# Nanobody swaps against an archaeal coenzyme PQQ synthesis protein D

The nanobody covers a mostly helical surface of its target, archaeal coenzyme PQQ synthesis protein D, along with a neighbouring strand and loop. All structures and binding outcomes here are computed predictions, not measurements.

Target sequence: MGEEKRLSKRGWVTQSPEGDLLLVNDKGTAYKVSESVVAVWNIFEDKTVEEVVNEIASQVDVDINELREVVKQLTSQLQEAELLA

Starting nanobody: AVQLQASGGGFVQPGGSLRLSCAASGFRVSRAVNGWFRQAPGKEREFVSYIEGLGSSTYYEDSVKGRFTISRDNSKNTVYLQMNSLRAEDTATYYCAAKKSFLDMTGAESYDYWGQGTQVTVSS

Folding the sequences together gives this model.
Amino acid sequence: MGEEKRLSKRGWVTQSPEGDLLLVNDKGTAYKVSESVVAVWNIFEDKTVEEVVNEIASQVDVDINELREVVKQLTSQLQEAELLA
Amino acid sequence: AVQLQASGGGFVQPGGSLRLSCAASGFRVSRAVNGWFRQAPGKEREFVSYIEGLGSSTYYEDSVKGRFTISRDNSKNTVYLQMNSLRAEDTATYYCAAKKSFLDMTGAESYDYWGQGTQVTVSS
Repeated sequence: MGEEKRLSKRGWVTQSPEGDLLLVNDKGTAYKVSESVVAVWNIFEDKTVEEVVNEIASQVDVDINELREVVKQLTSQLQEAELLA
Repeated sequence: AVQLQASGGGFVQPGGSLRLSCAASGFRVSRAVNGWFRQAPGKEREFVSYIEGLGSSTYYEDSVKGRFTISRDNSKNTVYLQMNSLRAEDTATYYCAAKKSFLDMTGAESYDYWGQGTQVTVSS
């Protein structure tokens, strides 16, 4: 079992003039994202990937194995975008 | 190899309906962002809609909102675009596209994989 890193959201959420939902990192780089991405990002307050997966799975009827793979993928992308640390 | 096959286009009268399909291979639609784009002759390709692997998260360009519905069937690895109340301005070649990144989902340049287009013609 690998070590689970505890992660917290970085940056902020805003909307473009066209109504697009944006996550903006501390360097000012903006990424257009869905409401679902923002919802997952908001859950990350000193949490591991597995804790986030379990929290989501407790609230919605979803295949937890598929959810885990998607959350792992999203977490990596958010870390690379400096939106999680 | 990743492949996307769009189908379901055709001729339809204004007010009519069509359902487009995008069958995917080489990746799981449930783990990706899947989008529809369209291009009319002499115009730039424009975003229509996307569906994200994080459940039911969908997004629509303003001119199709309320008329078009994107959906996904994970067991068939297929994405659909239900087009209702069609108008002449919806006439275009429709393309399905996919990407694994959940960031920057409306720009065509961010999509990694593209299907062949399917023609939709709305004319009386």

Residues are numbered sequentially along each chain, not by an antibody scheme. Each round alters the current lead, initially the starting nanobody, and is compared with it.

## Round 1: G55F

How does G55F change binding to the target?

Prediction: It boosts binding. Gly55 in the binder's CDR2 has no steady contact, whereas phenylalanine rests against target Ser36 and Ile56, probably burying more surface. This variant becomes the current lead.

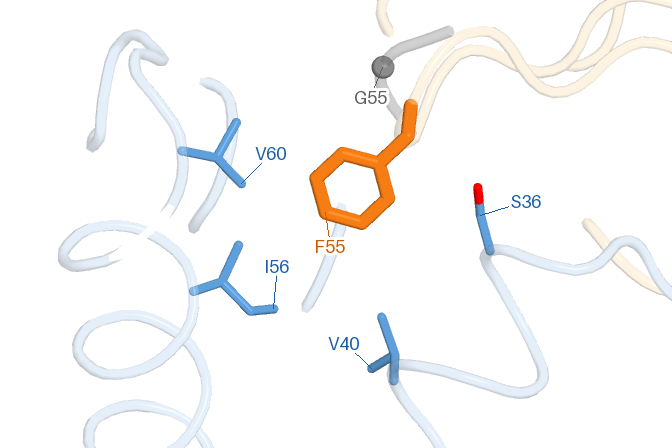
G55F with target Ser36, Val40, Ile56 and Val60 in blue, the old side chain in gray and the new in orange. These views use one predicted model apiece and draw its polar contacts as dashes; the description keeps to bonds found in a majority of the models.

## Round 2: R31T

Does R31T reduce binding?

Prediction: No, binding holds. This CDR1 swap trades a salt bridge with target Glu66 for packing against Glu66 and Val70. Binder Arg28 and Ser30 pick up Glu66, which may compensate. The lead keeps Arg31.

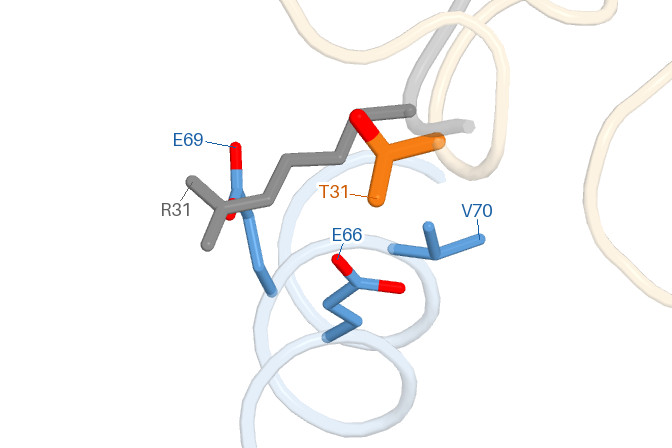
R31T beside target Glu66, Glu69 and Val70.

## Round 3: Y50F/F102H

Which way does Y50F/F102H shift affinity?

Prediction: Downward; affinity likely drops. Binder Tyr50 only grazes the target, and Phe50 makes no lasting contact. In CDR3, His102 adds a hydrogen bond to target Gln77 but gives up phenylalanine's packing against Val70 and Gln73. That loss may matter, though the two swaps are not separated here.

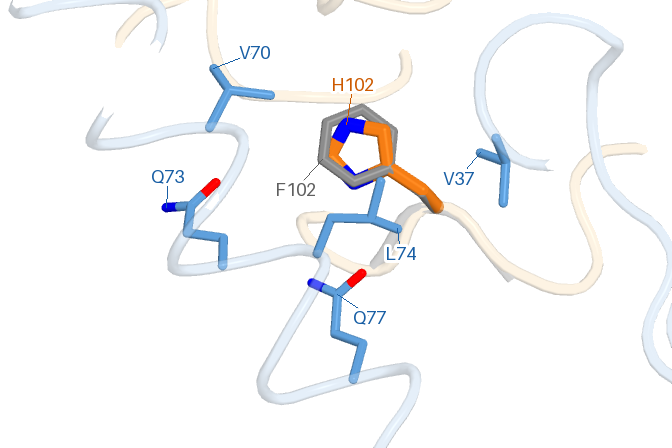
F102H among target Val70, Gln73, Leu74 and Gln77.

## Round 4: F102L

Could F102L give the binder a tighter hold?

Prediction: No, a looser hold. Leucine still meets target Leu74 but misses Val70 and Gln73. Hydrophobicity alone seems insufficient without the reach of the phenyl ring.

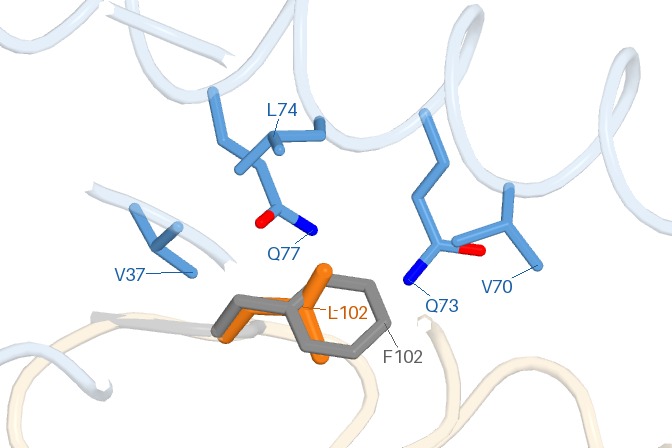
F102L among target Val70, Gln73, Leu74 and Gln77.

## Round 5: K100N/M105Y

Compared with the current lead, does K100N/M105Y improve binding?

Prediction: No, binding declines. Binder residue 100 keeps its backbone hydrogen bonds to target Gln73 and Gln77. Tyr105 retains methionine's contact with target Ser34 but loses Val33. Either the lost charge or the altered packing could be responsible.

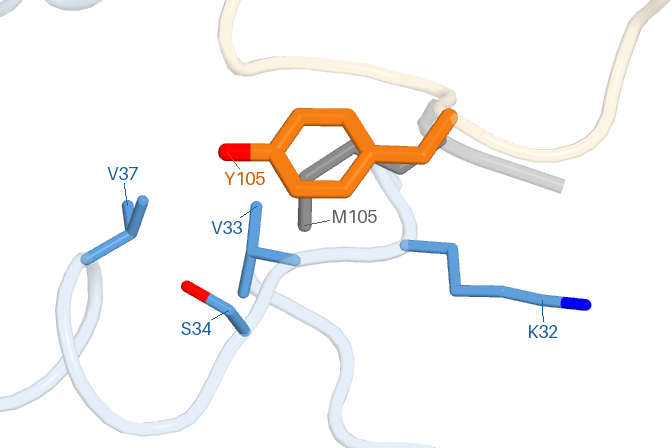
M105Y near target Lys32, Val33 and Ser34.

## Round 6: F55T

Is F55T a gain, a loss or neutral for binding?

Prediction: A loss. Threonine hydrogen-bonds to target Ser36 but no longer reaches Ile56. As with glycine, a small residue apparently cannot match the ring's nonpolar coverage.

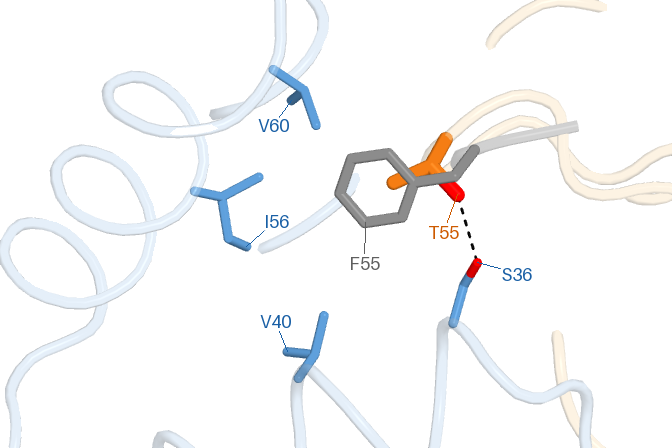
F55T with target Ser36, Val40, Ile56 and Val60.

## Round 7: L103F

What does L103F do to binding?

Prediction: It boosts binding greatly. Binder Leu103 touches target Tyr31 and Gln77; phenylalanine keeps both and adds Val33, Leu78 and Ala81. The ring probably fills this largely hydrophobic patch better, outweighing a few contacts lost elsewhere. The swap joins the current lead.

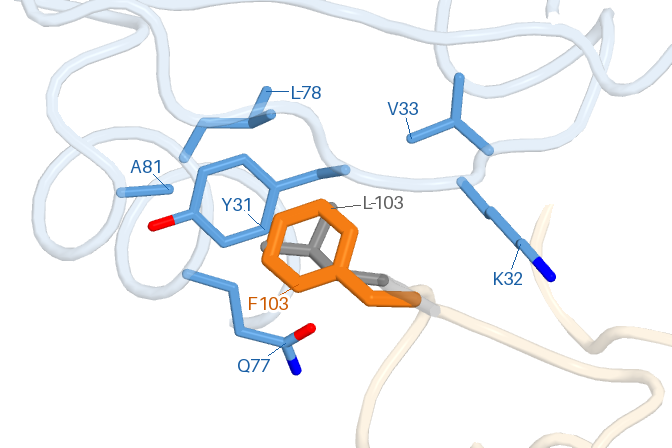
L103F among target Tyr31, Val33, Gln77, Leu78 and Ala81.

## Round 8: S30I

Does S30I weaken binding?

Prediction: No, binding holds. Packing replaces the binder serine's hydrogen bond to target Glu66, suggesting that this bond is dispensable. The lead keeps Ser30.

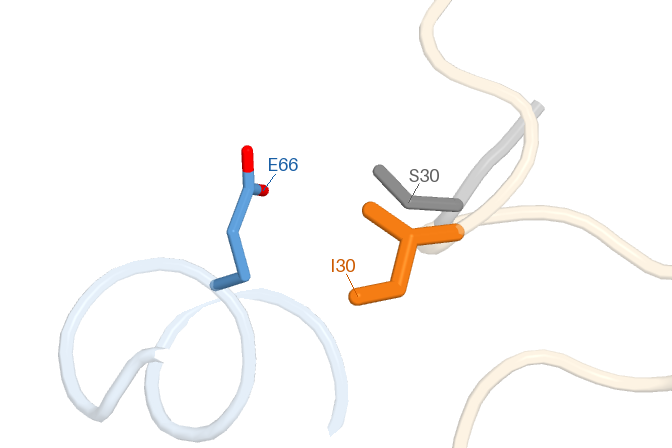
S30I beside target Glu66.

## Round 9: R31S

In which direction does R31S move affinity?

Prediction: Neither; affinity is likely unchanged. Serine gives up the salt bridge to target Glu66 and only brushes Val70 and Gln73. Binder Arg31 stays, although its contacts seem to bring little net benefit.

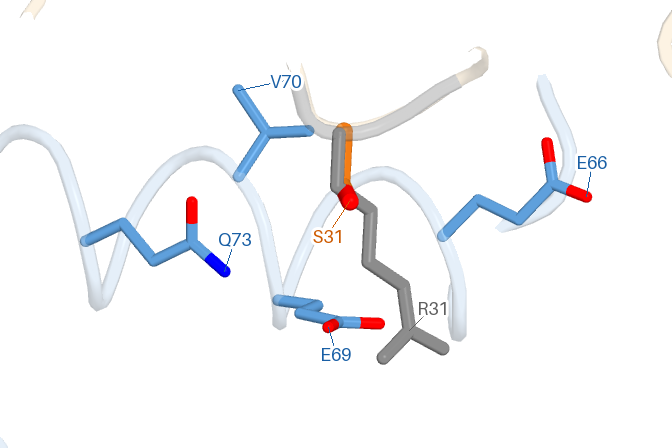
R31S near target Glu66, Glu69, Val70 and Gln73.

## Round 10: R31W

Could R31W tighten the binder's hold?

Prediction: No, it loosens it. Tryptophan lies against target Glu66 and Glu69, without the salt bridge, the Val70 contact or the backbone hydrogen bond to Gln73. Since serine is tolerated, the likelier problem is a bulky ring beside acidic residues.

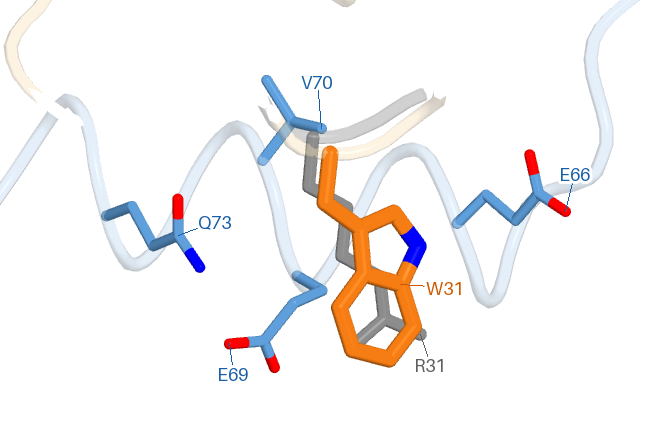
R31W near target Glu66, Glu69, Val70 and Gln73.

## Round 11: R28T

Does the R28T version bind better than the current lead?

Prediction: No, binding is on a par. Threonine loses the salt bridge to target Glu66 and forms nothing steady instead. Water competes for surface charges, which may explain the indifference. The lead keeps Arg28.

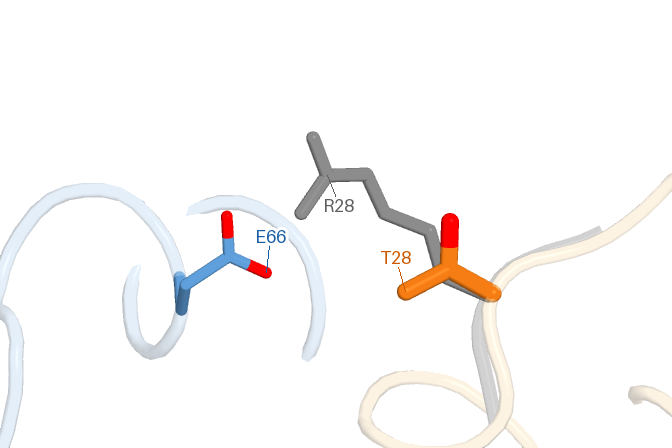
R28T with target Glu66.

## Round 12: E52Y

Does E52Y count as a gain, a loss or neutral?

Prediction: A large loss. Binder Glu52 hydrogen-bonds to target Ser34 and Ser36, whereas tyrosine leans on Val37. Binder Leu54 also loses target Val37, and binder Phe102 loses target Val70. The ring may both remove polar pairing and crowd its neighbours.

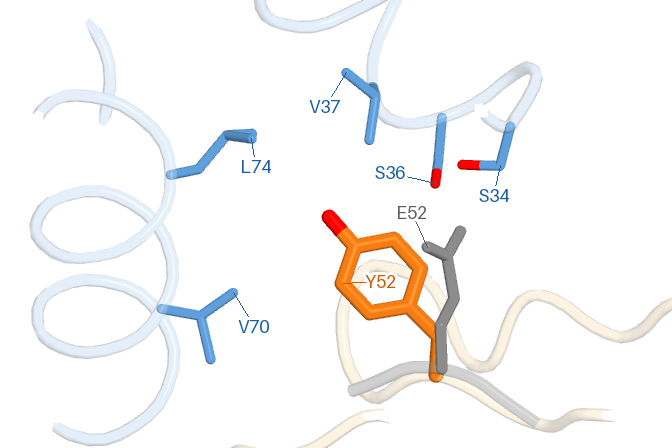
E52Y among target Ser34, Ser36, Val37 and Val70.

## Round 13: F102N/D104Y

How does F102N/D104Y affect binding?

Prediction: It erodes binding severely. Asn102 keeps target Val70 but loses Val37, Leu74 and the backbone hydrogen bond to Gln77. Backbone pairing at binder position 104 shifts from target Lys32 to Ser34. CDR3 appears to sit differently, and neither swap can be blamed alone.

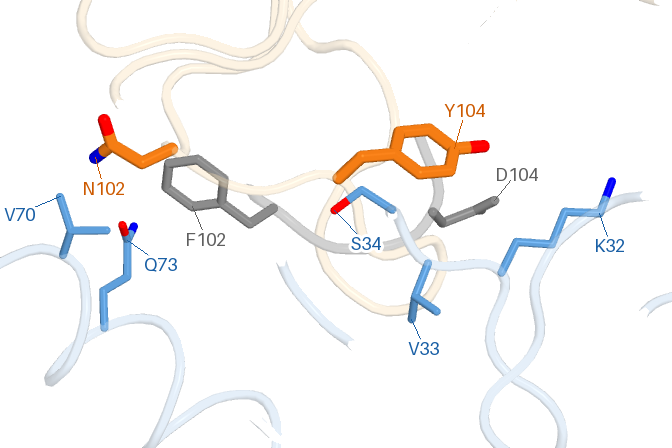
F102N/D104Y near target Lys32, Val33, Ser34 and Val70, with the old binder overlaid on the new pose.

## Round 14: K99A

Does K99A reduce binding?

Prediction: No, it increases it. Neither residue steadily touches the target, so direct contacts do not explain this. Nearby, binder Phe102 regains target Gln73, and binder Asp104 adds a hydrogen bond to the backbone of target Lys32, perhaps because CDR3 settles better. The swap is carried forward.

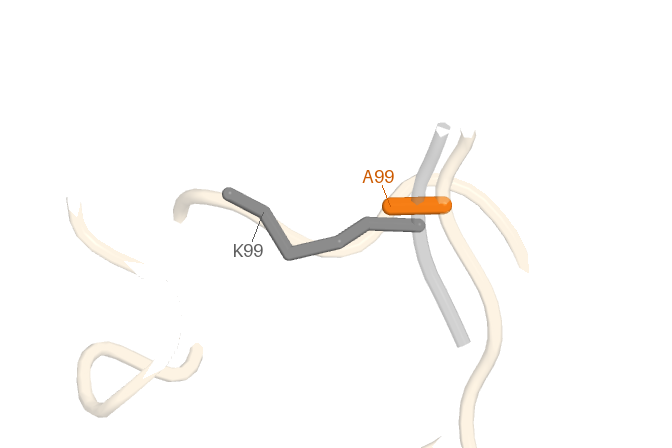
K99A, with no target residue close enough to draw.

## Round 15: R31W

With binder Ala99 in place, which way does R31W shift affinity?

Prediction: Downward; affinity likely drops. Tryptophan again sits against target Glu66 and Glu69, lacking the salt bridge and the backbone bond to Gln73. The apparent mismatch persists in this lead.

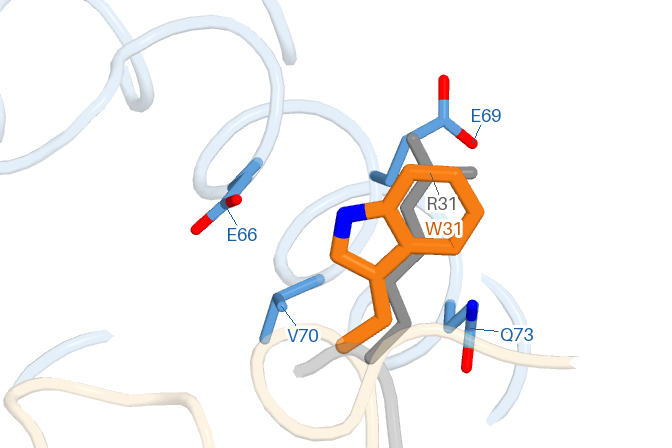
R31W beside target Glu66, Glu69, Val70 and Gln73.

## Round 16: R31T/G53P

Could R31T/G53P give a tighter hold?

Prediction: Yes, a tighter hold. Thr31 drops arginine's salt bridge but nestles against target Glu66, Glu69 and Val70. Pro53 presses on target Val70, which glycine only skims, and binder Lys100 gains a salt bridge to target Glu69. R31T alone is neutral in an earlier lead, hinting that proline's packing or rigidity helps, but G53P is never tested alone. Both swaps enter the current lead.

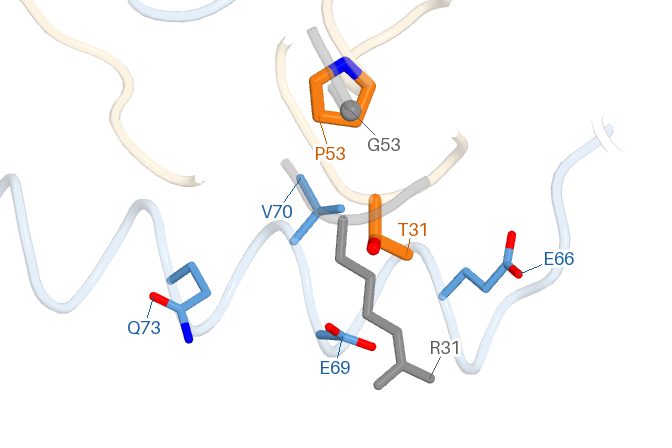
R31T/G53P with target Glu66, Glu69, Val70 and Gln73.

## Round 17: E52D

Does E52D improve binding over the current lead?

Prediction: No, binding is on a par. The shorter acid loses the hydrogen bond to target Ser34 but keeps the one to Ser36, which may suffice as nearby binder residues gain contacts. The lead keeps Glu52.

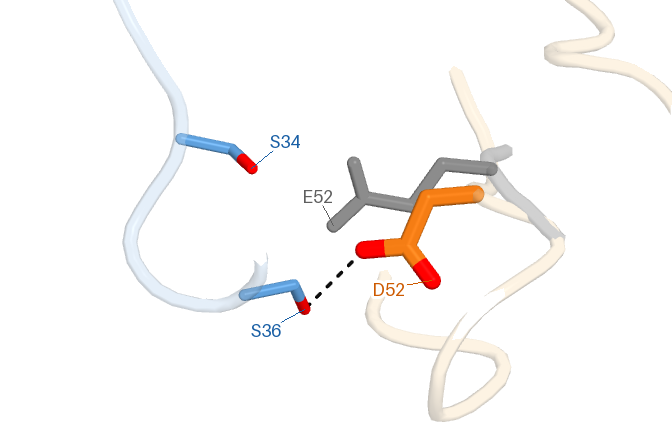
E52D beside target Ser34 and Ser36.

## Round 18: Y59H

Is Y59H a gain, a loss or neutral?

Prediction: Neutral. Binder Tyr59 rests on target Ser34, which histidine scarcely reaches, so this contact probably contributes little. The swap is not kept.

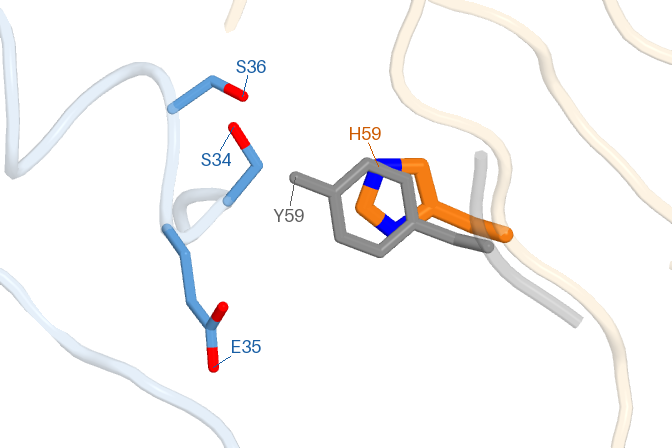
Y59H near target Ser34, Glu35 and Ser36.

## Round 19: Y59F

How does Y59F change binding?

Prediction: It leaves binding as is. Without the hydroxyl, the ring has no steady contact with target Ser34, again suggesting a peripheral position. The current lead stands.

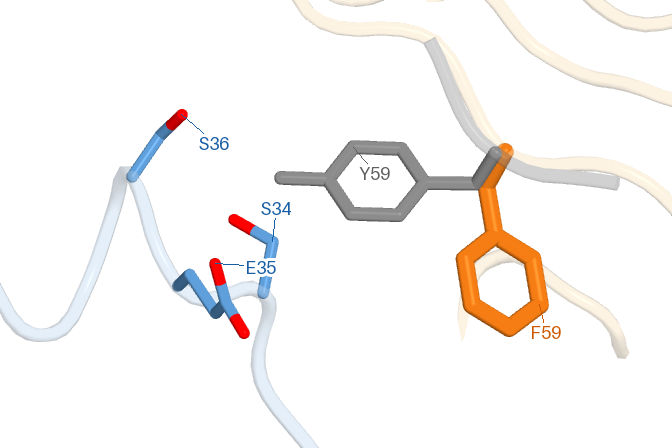
Y59F near target Ser34, Glu35 and Ser36.

## What does this target want from a binder?

The best design is the round 16 variant, R31T/G53P/G55F/K99A/L103F. It is predicted to bind far better than the start, with a confidently modelled interface.

Final nanobody: AVQLQASGGGFVQPGGSLRLSCAASGFRVSTAVNGWFRQAPGKEREFVSYIEPLFSSTYYEDSVKGRFTISRDNSKNTVYLQMNSLRAEDTATYYCAAAKSFFDMTGAESYDYWGQGTQVTVSS

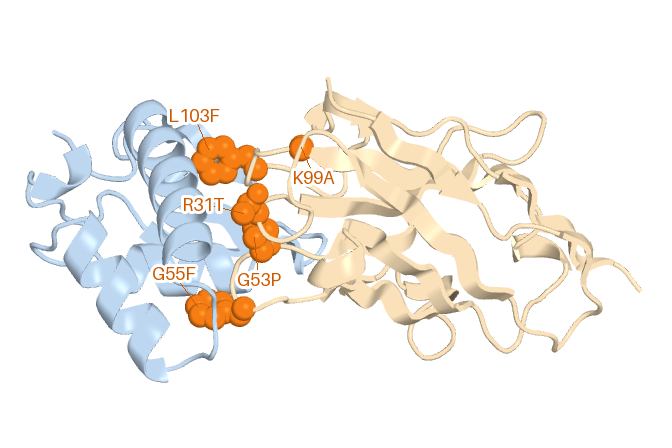
The final complex, with the target pale blue, the binder pale orange and side chains that differ from the start as orange spheres.

The predictions favor phenylalanine at three binder positions: 55 against target Val40, Ile56 and Val60; 102 against target Val37, Val70 and Leu74; and 103 against target Tyr31, Val33, Leu78 and Ala81. Smaller residues fare worse at each.

They also favor an acid at binder position 52, facing target Ser36, alanine over lysine at 99, and Thr31 paired with Pro53. Binder Leu54 adds hydrophobic packing and Asp104 pairs with the target's strand, though neither is tested alone. Binder positions 28, 30 and 59 tolerate the swaps tried.

The predictions argue against bulky aromatics at binder positions 31 and 52, against shrinking the three phenylalanines, and against the pairs Y50F/F102H, K100N/M105Y and F102N/D104Y. Overall, covering the target's hydrophobic patches appears to matter more than keeping any single salt bridge to its Glu66.